Engineer: What surface does this minibinder cover on its target, a bacterial DUF5615 domain-containing protein?

The target sequence is: MARFLADENFNNQIVRGILRQSPDIDIVRVQDVDLSGADDPTVLAWASQEGRIVLTHDVATMTTFAYQRIQAGLSMPGLFEVSRRVPVGLAIEEIILIAECSIEGEWEGQVIFLPLR

The starting binder, 64 residues long, is: SRREFMRKAQKAGGLPPLRELFKELKRKKGIKEFKSPKELNRWFEFVVKEYKKRYPEIAKKMEQ

The two are predicted to dock like this:
């Protein structure tokens, strides 16, 4: 099952909603793992070490650093770019379904935009 | 593909019942994890078949 790291500015209503509806999903927040204020390369490196997909609303710098890791041949388990315009309920449903409908490592090297396109 | 089906279900307002059905069938079958992409795809095709059977109005919307 896919595992996640929510970056510091990721909507906490989405994280709480995921855990309420599917408590078995493994999701942690940057602020809960002593990474508050860490820059994007540090967050991505930690996520890679943990085998976690990063959840973010940041399409600019986070995406750029994710591609830089891929180009450098470094592990990038996945980056999910969630639009701030997506309803919270839809984001919750898509993330839960993706977590339950994927195998470990499926998202390696991929930047995926939600809602699914 | 799984992504395309999920996208069509989302547009038809059918993601919540799809998620509940997926969870129900995994629990009933005792599935904790999938060992290969082929296994997951085969299982997802089964879920799709059951989903269309249970929610024919949603399936109809997905074809529009």
């Amino acid at each position: 099952m896919a595992r996640f790291l929510a970056d510091e500015n990721f909507n906490n209503q989405i994280v709480r909603g995921i855990l309420r509806q599917s408590p078995d999903i493994d999701i942690v927040r940057v602020q809960d793992v002593d990474l508050s204020g860490a820059d994007d390369p540090t967050v991505l490196a930690w996520a890679s070490q943990e085998g976690r997909i990063v959840l973010t609303h940041d399409v600019a710098t986070m995406t750029t650093f994710a591609y830089q890791r891929i180009q450098a041949g470094l592990s990038m388990p996945g980056l999910f770019e969630v639009s701030r315009r997506v309803p919270v309920g839809l984001a919750i449903e898509e993330i839960i379904l993706i977590a339950e409908c994927s195998i470990e490592g499926e998202w390696e090297g991929q930047v995926i935009f939600l809602p699914l396109r | 593909s799984r992504r395309e089906f999920m996208r069509k279900a989302q547009k038809a307002g059918g993601l919540p019942p799809l998620r509940e059905l997926f969870k129900e069938l995994k629990r009933k079958k005792g599935i904790k994890e999938f060992k290969s992409p082929k296994e997951l795809n085969r299982w997802f095709e089964f879920v799709v078949k059951e989903y269309k059977k249970r929610y024919p109005e949603i399936a109809k919307k997905m074809e529009q």

Analyst: It covers a target helix where acidic E93, E94 and E100 surround nonpolar L97 and C101, then extends over I103, E106 and W107 to L116 and R117 at the chain's end. All structures and effects here are computed rather than measured, with each outcome drawn from a comparison of predicted interfaces.

Engineer: With the start as the running best, what do the binder changes R7K, K26H and L40E do?

Analyst: Binder R7 rests on target L116 and R117, K26 grazes target M1 and E100, and L40 sits against target C101, S102 and I103. The design is predicted to destabilize the complex greatly. No reliable pose emerges, but burying a charge in place of leucine is a plausible cost.

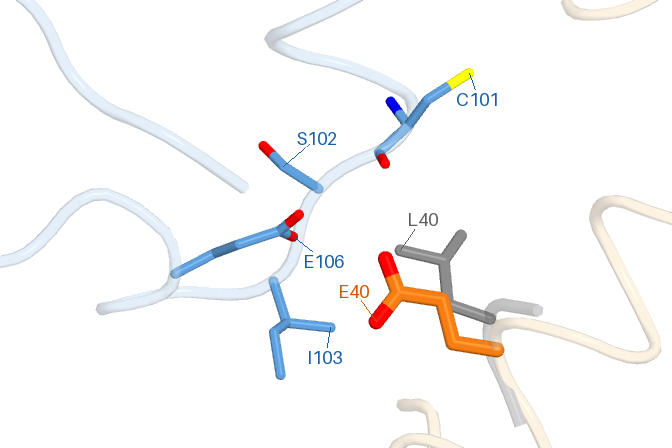
L40E is overlaid on the earlier pose, with the old side chain gray, the new one orange, and target C101, S102, I103 and E106 blue. Throughout, dashed lines are the polar contacts of just the one model drawn; the text counts only contacts that most of the models share.

Engineer: What about P16K with F44A?

Analyst: Binder P16 meets target E93, and F44 covers target C101. This pair is computed to be unfavorable. The binder's placement is uncertain, though alanine may leave a gap where the ring was.

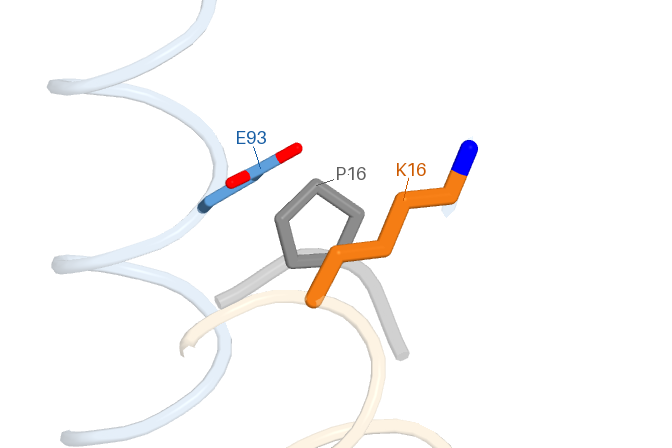
P16K is shown beside target E93.

Engineer: And R2M with F22R?

Analyst: Binder R2 hydrogen-bonds to the target's C101 backbone and forms a salt bridge with E106, while F22 lies on target L97, E100 and C101. The prediction is unfavorable, with no dependable pose. Losing the salt bridge or putting charge on a nonpolar patch could each be responsible.

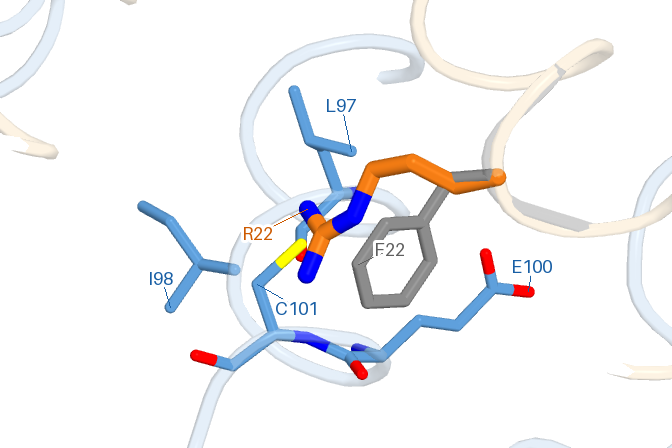
F22R is overlaid on the earlier pose near target L97, E100 and C101.

Engineer: How do K26R and F34L fare?

Analyst: Both old residues are peripheral, with K26 skimming target M1 and E100 and F34 skimming target E100 and I103. Together the changes are predicted to destabilize the complex. The new pose is unresolved, and such light contacts do not explain the result.

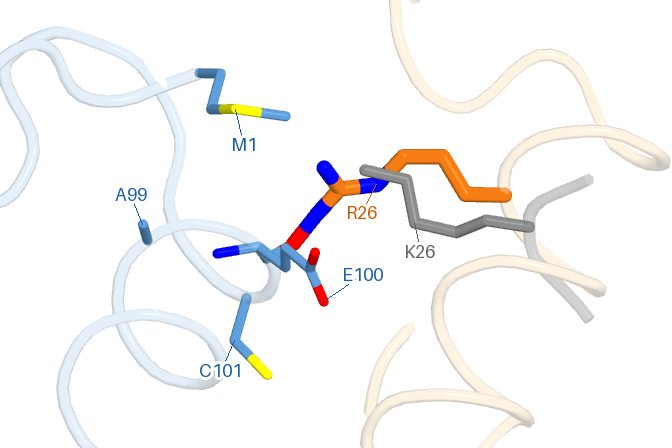
K26R appears with target M1, E100 and C101.

Engineer: What happens with S36F and P37M?

Analyst: Binder S36, in a loop, brushes target I103, and P37, in helix 3, rests against it. This design is computed to be favorable and becomes the running best. F36 still only brushes I103, whereas M37 reaches both I103 and target E106. The longer, flexible methionine may cover this target loop better, though neither change is isolated.

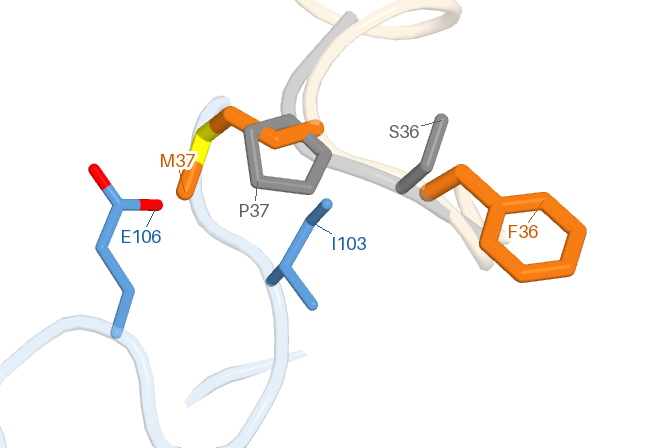
P37M and S36F are shown with target I103 and E106.

Engineer: From there, what about R7Y and R19E?

Analyst: Binder R7 lies along target L116 and R117, hydrogen-bonding to the latter's backbone. Binder R19 hydrogen-bonds to target Q21, forms a salt bridge with E93 and touches I96 and L97. Strong destabilization is predicted, without a trustworthy pose. Glutamate at 19 would probably repel E93.

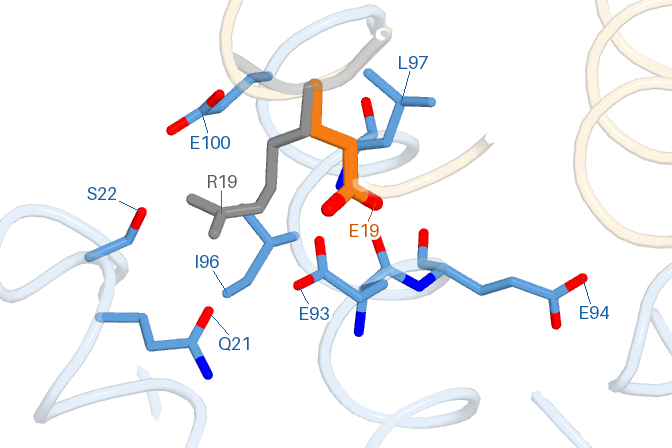
R19E is overlaid on the earlier pose near target Q21, E93, I96 and L97.

Engineer: And R7W with Q10L?

Analyst: Binder R7 holds the target's tail as before, while Q10 touches target L90 and hydrogen-bonds to the L116 backbone. The pair is computed to be highly unfavorable. No pose is dependable, but the bonds to the tail's backbone may suffer, since leucine's side chain cannot form them and tryptophan has a very different shape.

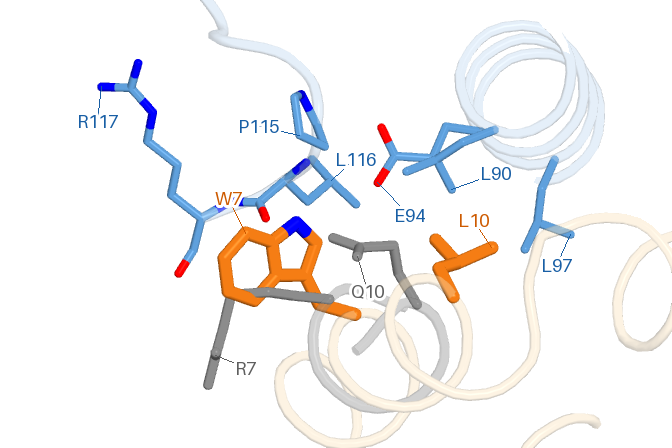
R7W and Q10L are overlaid on the earlier pose near target L90, L116 and R117.

Engineer: What do P16R and F22V do?

Analyst: In binder helix 2, P16 touches target E93, and F22 touches target E100 and C101. The changes are predicted to stabilize the complex greatly, and both enter the running best. R16 lies against E93, and V22 against target L97 and C101. Binder M6 gains contact with target C101 and L116, and binder K26 bonds to the E100 backbone. Valine may let the helices settle closer while arginine complements the acidic surface, but their shares cannot be separated.

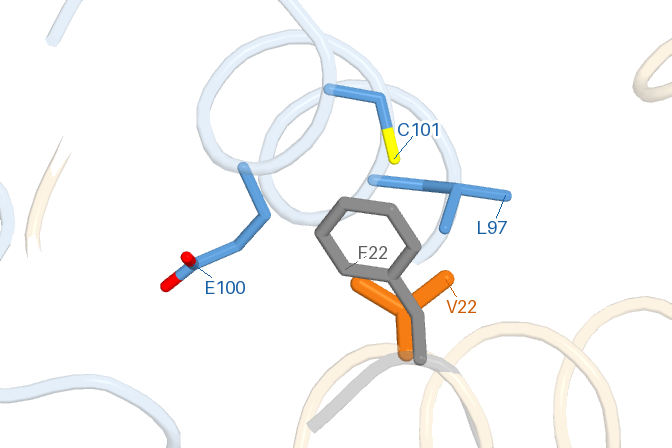
F22V is shown with target L97, E100 and C101.

Engineer: How about F34Y and F44Y?

Analyst: Binder F34 lightly touches target E100, S102 and I103, and F44 sits on target C101. The computed effect is very unfavorable. Y34 hydrogen-bonds to E100 and Y44 stays on C101, but the pose shifts, separating binder M6, Q10 and L15 from target L116, L90 and E93, respectively. Accommodating the hydroxyls may cost more packing than the new bond repays.

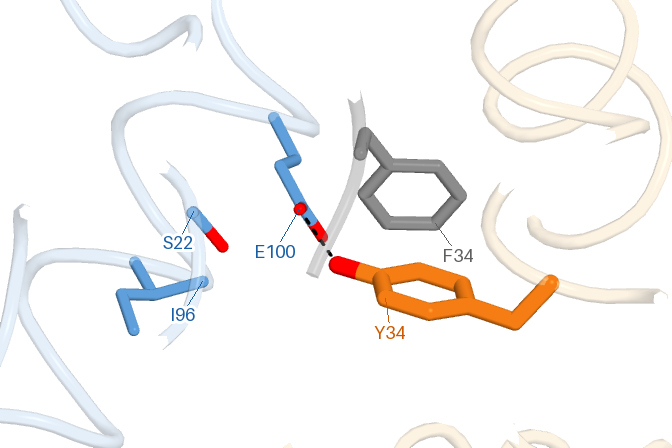
F34Y appears near target S22, I96 and E100, with the old binder overlaid on the new pose.

Engineer: What about R2K, Q10L and K35R?

Analyst: Binder R2 bonds to target C101 and E106, Q10 meets target L90, and K35 grazes target I103. This design is predicted to destabilize the complex severely. K2 keeps arginine's bonds, L10 moves to target L116, and R35 has no steady partner. Despite gains elsewhere, binder R16 and V22 lose packing with target E93 and C101, and K26 loses its backbone bond, suggesting a poorer seat for helix 2.

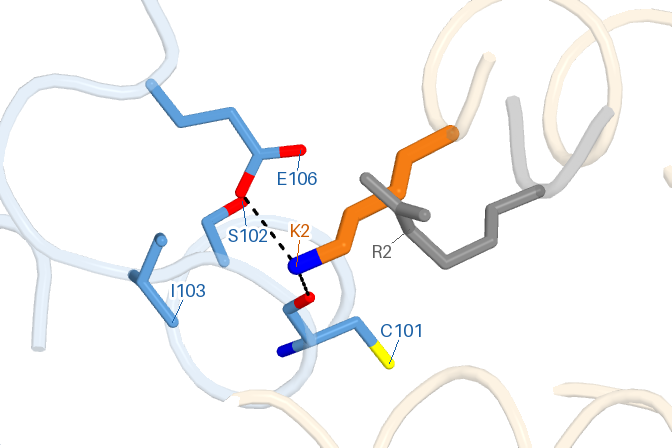
R2K is shown with target C101 and E106.

Engineer: And F34V, F36S and M37R?

Analyst: Binder F34 and F36 skim the region around target I103, while M37 lies against I103 and E106. The combination is computed to be unfavorable. V34, S36 and R37 make only glancing contact, and binder M6 leaves target C101 and L116. Reduced nonpolar packing is a likely cause, and R37 forms no compensating salt bridge.

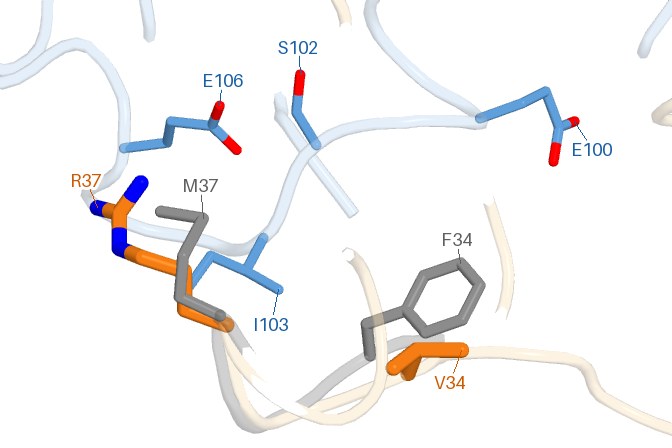
M37R and F34V appear with target E100, S102, I103 and E106.

Engineer: How do R7K, R16Y and R19H compare?

Analyst: Binder R7 holds the target's tail, R16 touches target E93, and R19 bonds to target Q21 and E93. These changes are predicted to destabilize the complex. K7 and Y16 keep the old contacts. H19 hydrogen-bonds to E93 but loses the salt bridge and the Q21 bond. Less positive charge facing the acidic helix may explain it.

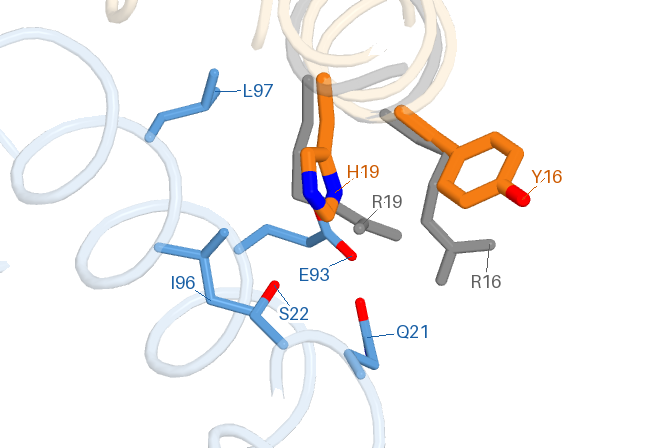
R19H and R16Y are shown with target Q21, E93, I96 and L97.

Engineer: What if R7K comes with M37A and F44Y?

Analyst: Binder R7 lies on the target's tail, M37 on target I103 and E106, and F44 on target C101. A large destabilization is predicted. K7 and Y44 retain their contacts, but A37 scarcely reaches I103, and binder M6 loses C101. Alanine is probably too short, and the hydroxyl at 44 may add a cost.

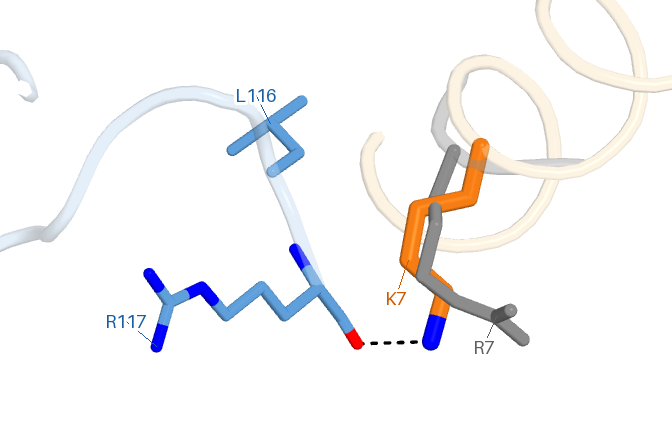
R7K is shown beside target L116 and R117.

Engineer: What about R7H, Q10H and F34D?

Analyst: Binder R7 bonds to the target's R117 backbone, Q10 meets target L90, and F34 skims target E100, S102 and I103. The set is computed to be strongly unfavorable. H7 bonds to target L116 instead, H10 adds target P115, and D34 only grazes target M1. Binder M6 and L15 lose target C101 and L97, respectively. Nearby acidic residues may repel the aspartate.

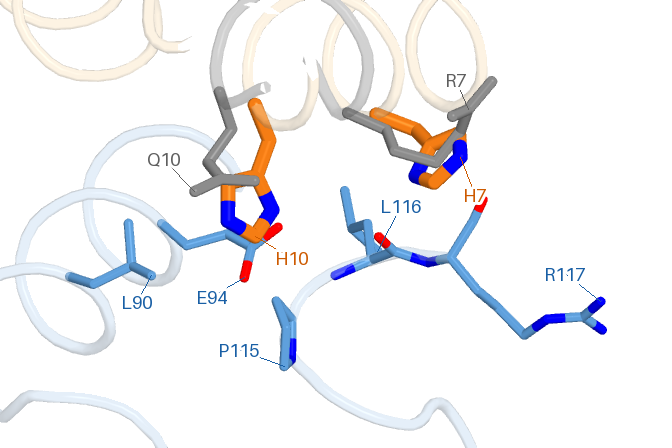
R7H and Q10H appear with target L90, P115, L116 and R117.

Engineer: And F34G with L40E?

Analyst: Binder F34 sits at the rim, and L40 covers target C101, S102 and I103. The pair is predicted to destabilize the complex sharply, leaving no reliable pose. Glutamate again seems ill suited to that patch, and glycine may loosen the binder's loop.

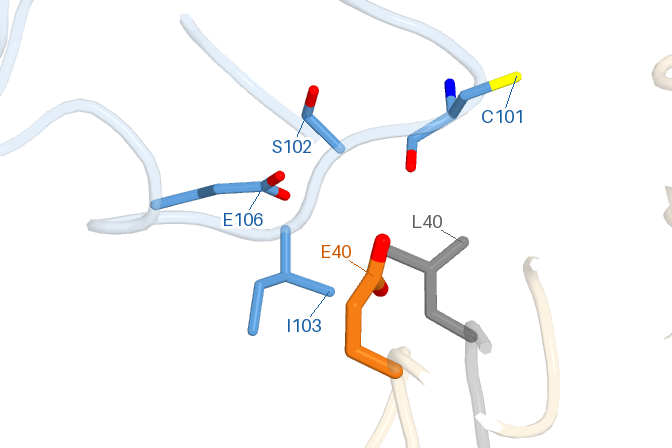
L40E is shown with target C101, S102, I103 and E106.

Engineer: What do R3E, R7K and P17A do?

Analyst: Binder R3 rests on target W107 and L116, R7 holds the tail, and P17 has no steady target contact. The prediction is very unfavorable. Placement is uncertain, but reversing the charge at 3 plausibly hurts against an acidic target.

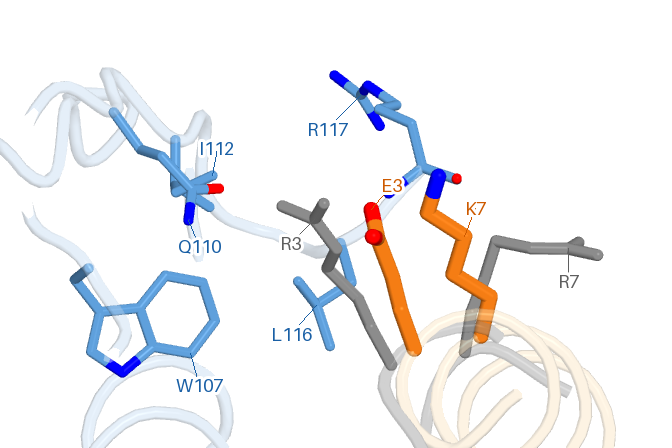
R3E and R7K are overlaid on the earlier pose near target W107, L116 and R117.

Engineer: How about R19K, F36S and F44W?

Analyst: Binder R19 engages target Q21, E93 and I96, F36 brushes target I103, and F44 covers target C101. This design is predicted to stabilize the complex and becomes the running best. K19 loses the salt bridge but keeps those partners and adds target L97. S36 still brushes I103, and W44 stays on C101. Binder K23 gains a bond to the Q21 backbone and K26 settles against target E100, though L15 leaves target E94. A snugger overall fit may be responsible, with no single change earning the credit.

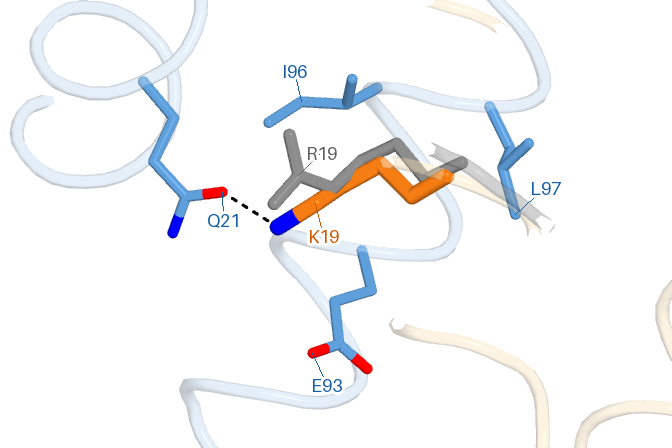
R19K is shown with target Q21, E93, I96 and L97.

Engineer: And E33K with F34N?

Analyst: Binder E33 sits near the like-charged target E104, and F34 skims target E100 through I103. The pair is computed to be highly unfavorable. Neither new residue touches the target steadily. The contacts do not explain so large a loss, although F34 may support the binder's own fold.

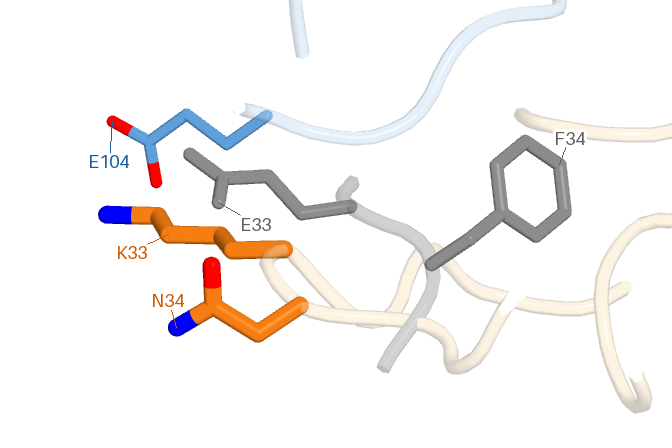
F34N and E33K appear near target E104, with the old binder overlaid on the new pose.

Engineer: Which design is best overall?

Analyst: The one carrying P16R, R19K, F22V, P37M and F44W, with serine back at 36. It is computed to be far more favorable than the start, with a confidently predicted interface.

Its sequence is: SRREFMRKAQKAGGLRPLKELVKELKRKKGIKEFKSMKELNRWWEFVVKEYKKRYPEIAKKMEQ

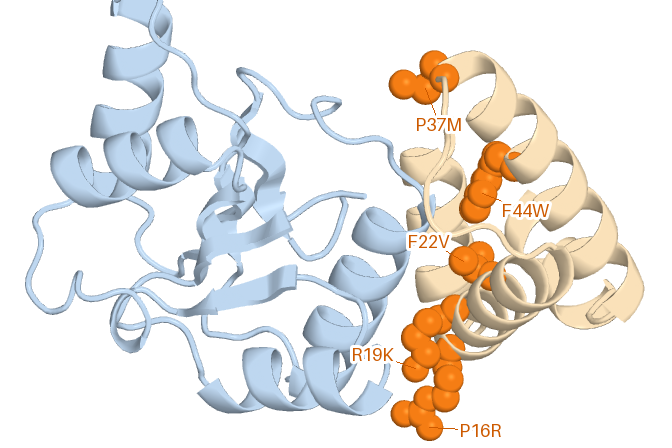
The whole complex shows the target in pale blue and the binder in pale orange, with side chains that differ from the start as orange spheres.

Engineer: What does this target want from a binder?

Analyst: The predictions favor a nonpolar center, with binder M6, L15, L18, a compact V22, L40, W43 and W44 around target L97 and C101, and M37 reaching target I103. They favor positive side chains around that center: binder R2 at target E106, R16 and K19 at target E93, K23 at target Q21, and K26 at target E100. Binder R3, R7 and Q10 supply long polar side chains for target W107, the tail and L90.

The predictions disfavor acids at binder positions 3, 19 and 40, arginine at 22, alanine or arginine at 37, and alanine or tyrosine at 44. Every design replacing R7, Q10 or the lightly contacting F34 is also computed to be unfavorable. Because the changes come in groups, each preference for a single position remains an inference.